The target was an anti-sigma factor antagonist from Streptomyces, or possibly one domain of it.

Target sequence: MVGEDGIRMRVEHREAGVAVVTLAGEIDTWNLPTLRESLGLLPDDGVHHLVLDLSGVEFLESGGLSVMIELYRRLHRKGGSLRLAAVPEWLRQVLETTGLEQILPAHFDVPAALAAVPTNPSSA

The site was a largely helical surface, bordered by loops and rich in aliphatic side chains. The binder was a nanobody of 116 residues, numbered here sequentially along its chain.

Starting design: EVQLQASGGGLVQAGGSLRLSCAASRSLFRFGTGGWYRQAPGKQRELVASIFSDDLTLYPDSVKGRFAISRDNAENTVYLQMNSLKPEDTAVYYCNTQNRRLKVFWGQGTQVTVSS

Predicted complex (target, then binder):
Amino acid sequence: MVGEDGIRMRVEHREAGVAVVTLAGEIDTWNLPTLRESLGLLPDDGVHHLVLDLSGVEFLESGGLSVMIELYRRLHRKGGSLRLAAVPEWLRQVLETTGLEQILPAHFDVPAALAAVPTNPSSA
Amino acid sequence: EVQLQASGGGLVQAGGSLRLSCAASRSLFRFGTGGWYRQAPGKQRELVASIFSDDLTLYPDSVKGRFAISRDNAENTVYLQMNSLKPEDTAVYYCNTQNRRLKVFWGQGTQVTVSS
């Protein structure tokens, strides 16, 4: 579990190439660079499909949106996906306002997000 | 405290171009998002471009390839270059920014009218 003051991150590897990351607490200027680096390791380490569980996120500074977009682009270039789960209502409104819901699909919970992960990427 | 000033609207022929500007009274665009939105009569306000603090940009399909958002942090200004304009682009265009706490600040709108 990777942590900084005010933010907790837990990575759970599932099937090959699939991971769930649970974030809790506050994503701010102090911990944002570490969070960016830690999440960036997952695509480098063979993760193709990533689910971000945001149920515990209490605060997100604007740079946190950019981290999610960068992660989306890296996964997408590799034929993978990024999905959000359990997004707090205040953050869902931000995603809608910025248009990010168009590229960061939000699911009710982690099981729903995992069910949406492609099981056969070659069929695309 | 935070003031946004949008300008550059006007009347243009279909196929033409316009460049909108949104100047902020403070250095908000360096650390936050910038956005352009439009609202046609009887329609809901819709996003046409977003720019994030790391210069990533996002566009809906309706304007992708025709519109470009950019930022000049030295001038505290965000721009929207609109090319290949169509009559359906006719709307009042608004800019916004979000501070680090994601609080939204809106500018006053500028009318863009595209004649066929």

All structures and changes in binding described here were computed, and none was measured. In the starting model, the binder's CDR2 lay against target Leu65, Ile69, Leu100 and Ile103, its CDR3 reached target Leu60, Ser62 and Val94, and its framework met target Thr97 and Thr98. Each variant was made from the best design so far, called the template, and compared with it.

With V104L in CDR3, predicted binding was comparable to the template's. Val104 had made no steady contact, and the longer leucine reached target Thr97. Binder Leu58 meanwhile lost touch with target Ile103, so the gain may have been offset. The edit was not kept.

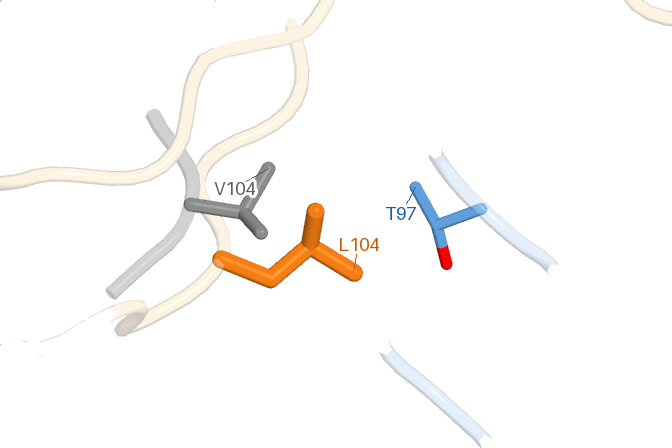
V104L beside target Thr97, with the old side chain gray, the new one orange and target residues blue. The close-ups each come from a single predicted structure, whose polar contacts are dashed; the text goes by what most predictions agree on, which may be fewer bonds.

L56F, in CDR2, appeared to leave predicted affinity higher. Leu56 had rested on target Ile69 and Arg73, and phenylalanine kept both while extending to Ile103. The broad ring probably covered this patch more fully. Elsewhere, binder Asp54 no longer lay close to the like charge of target Glu70, and binder Leu47 left target Thr98. This variant became the template.

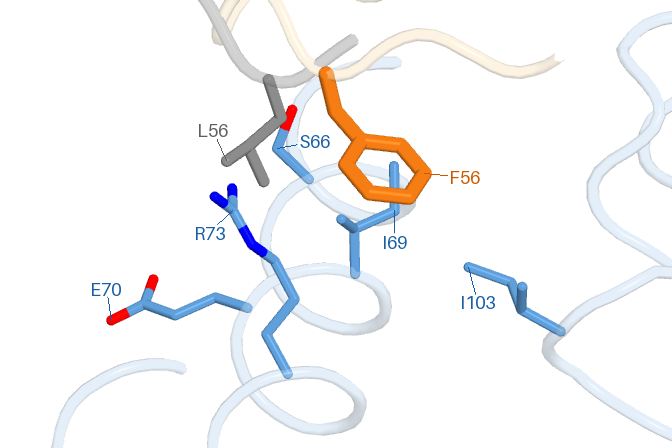
L56F with target Ile69, Glu70, Arg73 and Ile103.

The variant carrying L58Y, also in CDR2, underperformed the template in modelled binding. Leu58 had fitted against target Gly99, Leu100 and Ile103. Tyrosine kept Ile103 but traded the other two for Gln102, which suggested that a rigid ring could not settle where the branched chain had.

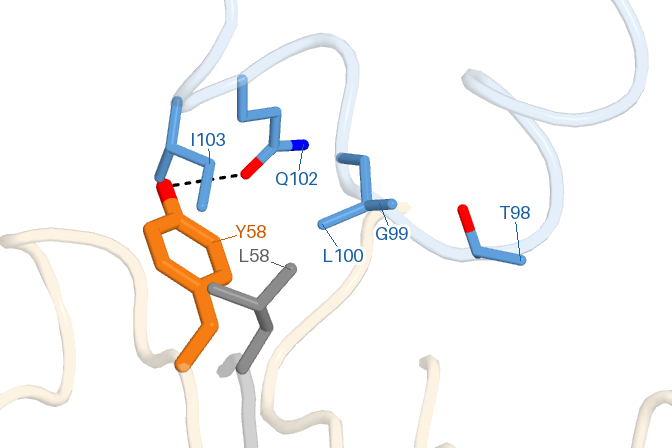
L58Y with target Gly99, Leu100, Gln102 and Ile103.

When the CDR3 variant R100K was set against the template, its computed binding was indistinguishable. Both residues lay against target Glu61 and formed a backbone-to-backbone hydrogen bond with target Ser62. Lysine retained the positive charge, and the bond needed no side-chain atoms. Arginine stayed.

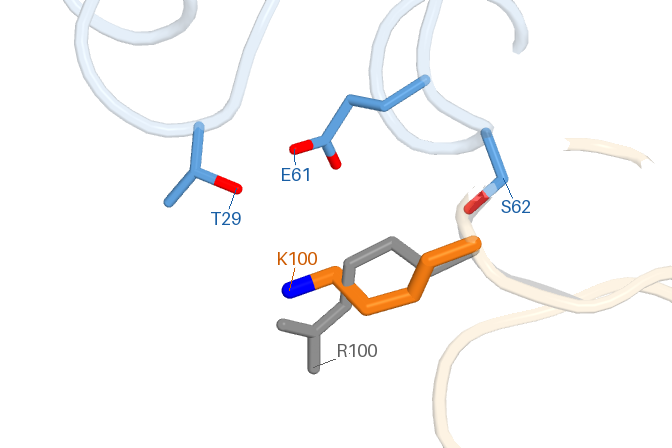
R100K with target Thr29, Glu61 and Ser62.

With F31D/T33I in CDR1, predicted binding came out stronger. Position 31 bonded to target Ser62 through its backbone both before and after. Thr33 had only grazed target Thr98, whereas isoleucine packed against it. That added nonpolar contact was a plausible contributor, although the edits were not tested separately. Both were carried forward.

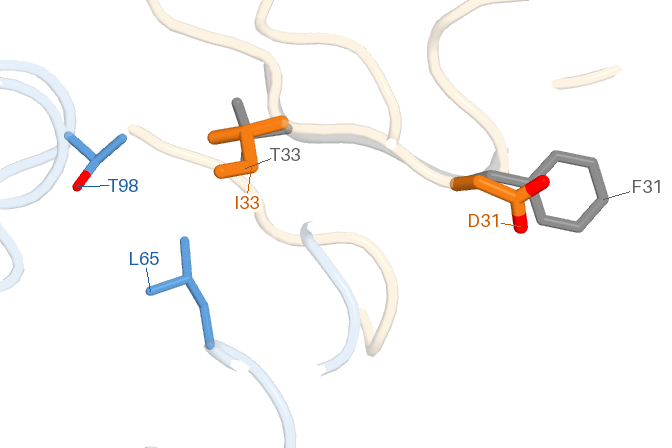
F31D/T33I with target Leu65 and Thr98.

Once F52W was made in CDR2, binding was expected to be poorer. Phe52 had sat among target Ile69, Thr98 and Leu100, and tryptophan kept these neighbours and added Leu65. The contacts alone did not explain the decline, though the larger ring may have fitted less comfortably.

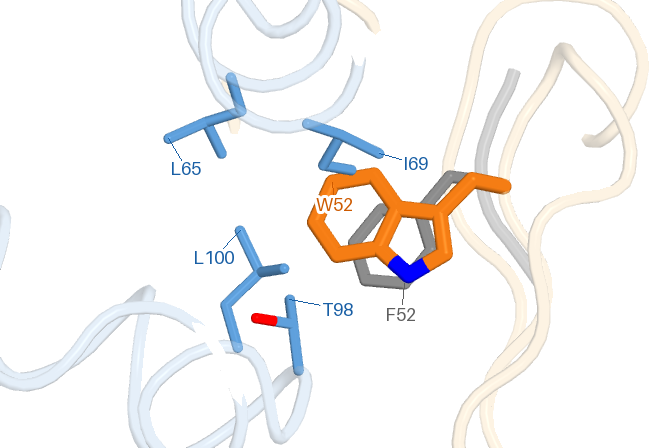
F52W with target Leu65, Ile69, Thr98 and Leu100.

S50G/F56P, both in CDR2, left predicted affinity far lower. Glycine gave up the hydrogen bond from Ser50 to the backbone of target Thr98, and proline merely brushed target Ile69, Glu70 and Arg73, losing the packing of Phe56. The binder shifted: its Ile33 moved from target Thr98 to Leu65, its Leu58 left Gly99, and its Asp54 formed a salt bridge with target Arg36 while approaching Glu70. Removing a hydrogen bond and a ring together probably unseated CDR2.

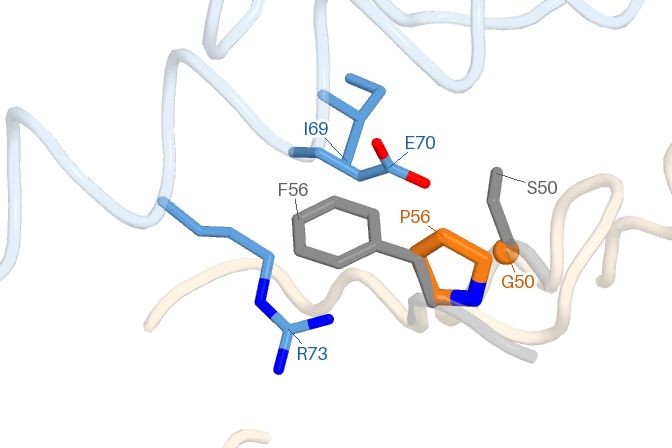
S50G/F56P with target Ile69, Glu70 and Arg73, the template superimposed on the variant's pose.

The binder carrying I33M/L58W fell short of the template in modelled binding. Methionine met target Leu100 in place of Thr98, and binder Phe52 exchanged Thr98 for Ile103, although binder Val104 gained Thr97. Tryptophan, like tyrosine before it, abandoned target Gly99 and Leu100 and lay against Gln102 and Ile103. The repetition suggested that position 58 was ill suited to aromatic rings, but methionine may have shared in the loss.

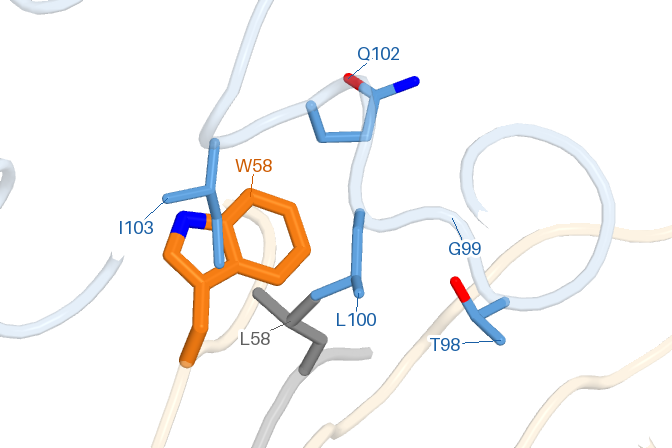
L58W with target Gly99, Leu100, Gln102 and Ile103.

For F52I/F56Y, computed binding was far inferior. Isoleucine held on to target Ile69 and Leu100 but lost Thr98. Tyrosine preserved the contacts of Phe56, and binder Asp55 gained a backbone hydrogen bond to target Arg73. The reduced packing at position 52 was the more visible defect, though a cost from the tyrosine hydroxyl could not be excluded.

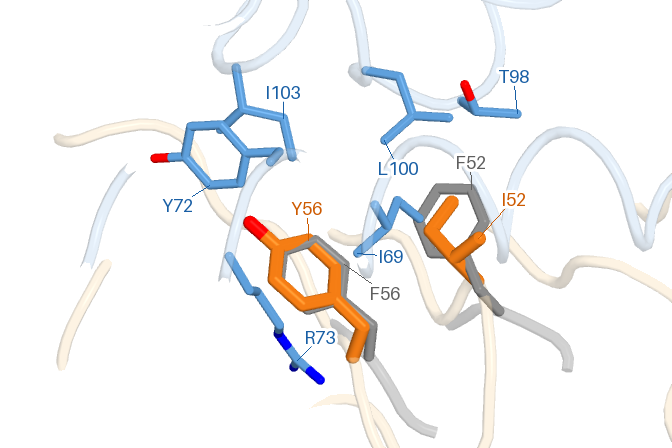
F52I/F56Y with target Ile69, Arg73, Thr98, Leu100 and Ile103.

With S50R/L102R, predicted binding came out far weaker. Ser50 had bonded to the backbone of target Thr98, and Leu102 in CDR3 had nestled among target Leu60, Glu61, Ser62, Leu65 and Val94. The variant could not be placed reliably, so its contacts were unknown. Long, charged side chains would presumably be hard to bury in either spot.

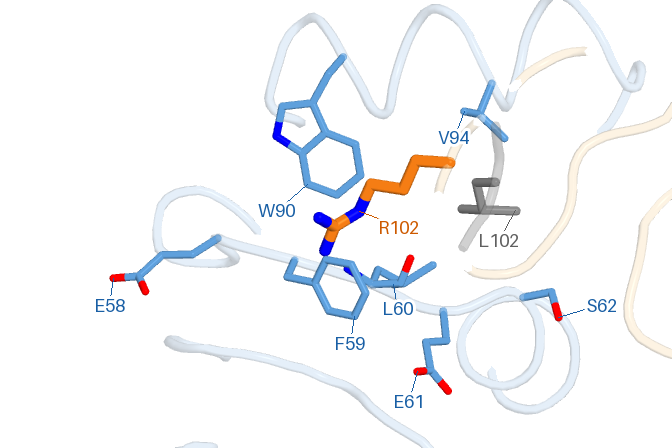
L102R laid onto the template's pose, with target Leu60, Glu61, Ser62 and Val94.

When S50V was made, binding was likely to be poorer. Valine, lacking a hydroxyl, lost the hydrogen bond to target Thr98 and found no steady contact in return. Binder Leu58 also came away from target Leu100. This single edit indicated that serine itself mattered, probably by satisfying a backbone group that a nonpolar side chain could not.

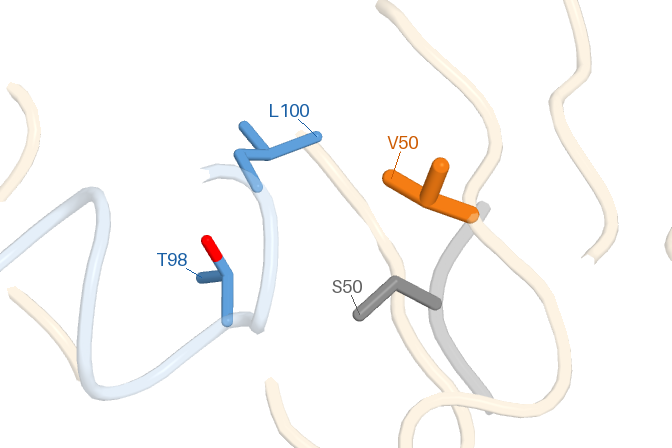
S50V with target Thr98 and Leu100.

G34F/D54G, in CDR1 and CDR2 respectively, seemed to leave predicted affinity higher. Position 34 had no steady target contact before or after, and glycine removed the faint contact of Asp54 with target Ser66 and Ile69. Binder Asp31 lost its bond to target Ser62, and binder Ile33 its packing on Thr98. The contacts therefore did not account for the gain. Better support for the loops, or removal of an acid once close to target Glu70, remained conjecture. The pair entered the template.

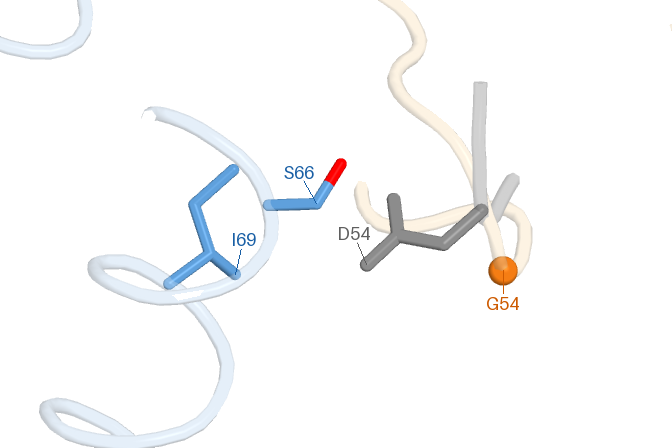
D54G with target Ser66 and Ile69.

The variant bearing S50K/S53M performed far below the template in modelled binding. Lysine leaned on target Thr98 without the hydrogen bond that Ser50 had made. Nearby in CDR2, Ser53 had bonded to target Ser66, which methionine scarcely reached. Loose nonpolar contact apparently could not replace these directional bonds.

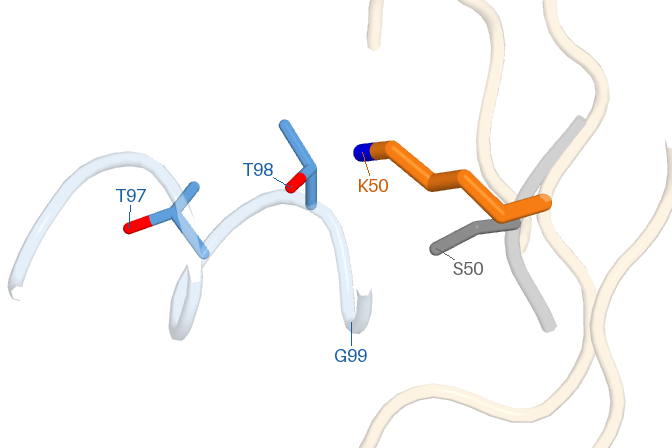
S50K with target Thr97, Thr98 and Gly99.

Compared with the template, F52T proved far inferior in computed binding. Threonine touched only target Ile69, giving up Thr98 and Leu100. Binder Ser53 lost its bond to target Ser66, while binder Ile33 picked up Leu65. A small polar residue probably left this hydrophobic space underfilled. Together with the tryptophan and isoleucine variants, this suggested a preference for the size and shape of phenylalanine.

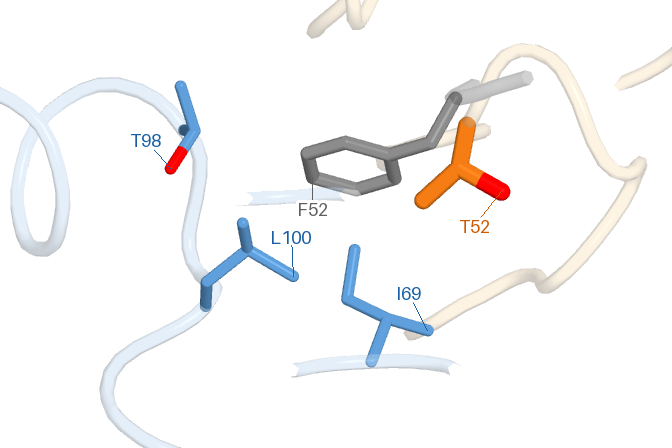
F52T with target Ile69, Thr98 and Leu100.

With D31L/S50H, predicted binding came out much weaker. Asp31 had been only marginally in touch with target Ser62, and leucine made no steady contact. Histidine pressed against target Thr98 without reproducing the hydrogen bond, and binder Leu58 lost target Gly99. Position 50 was the likelier cause, since all its replacements had occurred in poorer variants, but it was not isolated here.

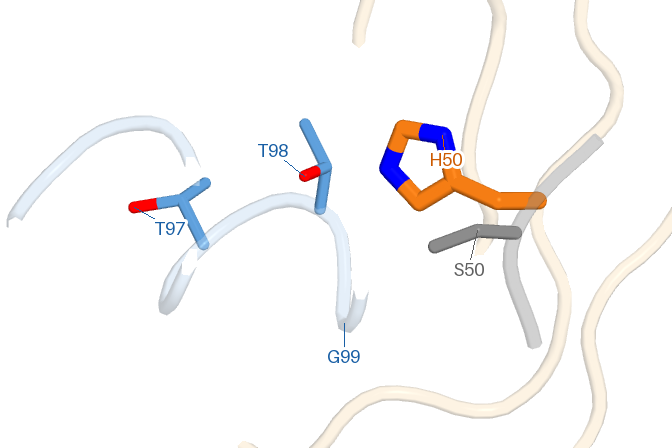
S50H with target Thr97, Thr98 and Gly99.

After F56D/Q98L, binding was expected to be poorer. Aspartate kept target Ile69 and formed a salt bridge with Arg73, but surrendered Ile103, which binder Leu58 took up. In CDR3, binder Gln98 had skimmed target Val94, Thr97 and Thr98, and leucine packed against the last of these. The ion pair may have been a poor exchange for the ring's nonpolar surface, although the two edits could not be disentangled.

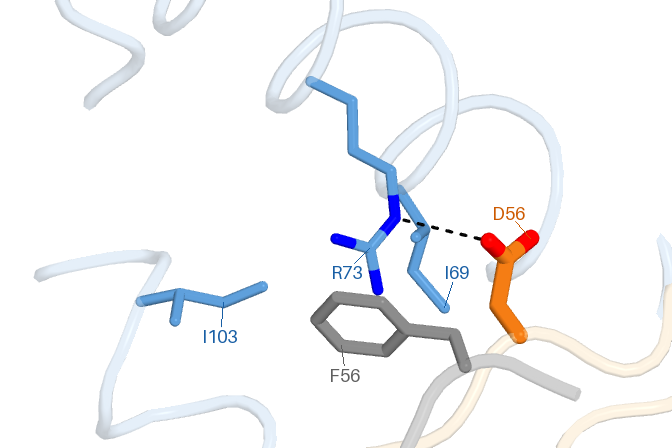
F56D with target Ile69, Arg73 and Ile103.

L58R/L102Y left predicted affinity far lower, and no dependable model of the complex emerged. Binder Leu58 had covered target Gly99 and Leu100, while binder Leu102 had lain among target Leu60, Ser62, Leu65 and Val94. A charge at one site and a bulky phenol at the other could each have disrupted close aliphatic packing.

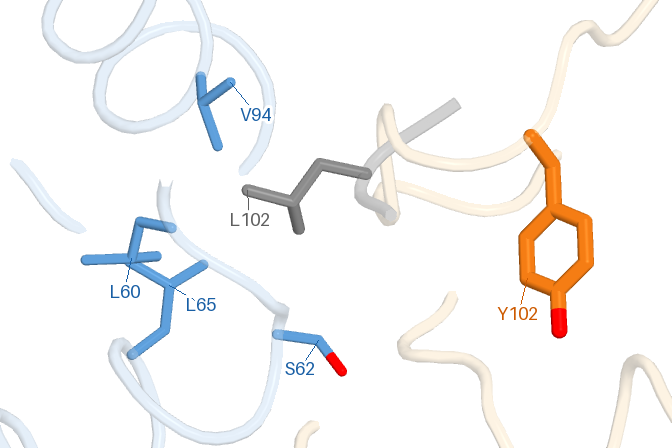
L102Y laid onto the template's pose, with target Leu60, Ser62, Leu65 and Val94.

The best design overall carried F31D/T33I/G34F/D54G/L56F. Its predicted binding was far better than that of the starting design, and its interface was modelled with confidence.

Final design: EVQLQASGGGLVQAGGSLRLSCAASRSLFRDGIFGWYRQAPGKQRELVASIFSGDFTLYPDSVKGRFAISRDNAENTVYLQMNSLKPEDTAVYYCNTQNRRLKVFWGQGTQVTVSS

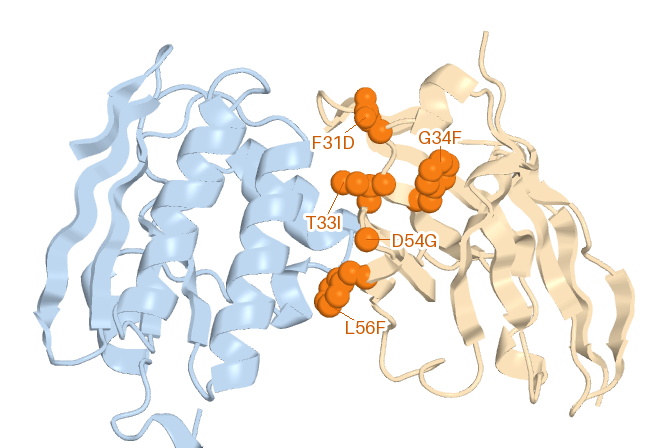
The final complex, with the target pale blue, the binder pale orange and side chains that differ from the start as orange spheres.

The predictions favored a closely fitted hydrophobic face built mainly from CDR2. Binder position 52 did best as phenylalanine, set among target Ile69, Thr98 and Leu100. Position 56 also favored phenylalanine, spanning target Ile69, Arg73 and Ile103, and position 58 favored leucine against target Gly99 and Leu100. In CDR3, Leu102 occupied the patch around target Leu60, Leu65 and Val94, though it was replaced only alongside other edits.

Hydrogen bonds flanked this packing. Binder Ser50 to the backbone of target Thr98 had the clearest support, accompanied by binder Ser53 to target Ser66 and by framework Tyr37, never varied, to the backbone of target Thr97. Binder position 100 bonded through its backbone and accepted arginine or lysine. The CDR1 edits and Gly54 belonged to favored combinations, but made no steady contact in the final model.

The predictions argued against losing the serine at binder position 50, enlarging or shrinking the ring at 52, and placing aromatic rings at 58. Less directly, they disfavored charged residues in the hydrophobic patches and extra bulk at binder position 102. An added contact or salt bridge was not in itself a sign of better predicted binding.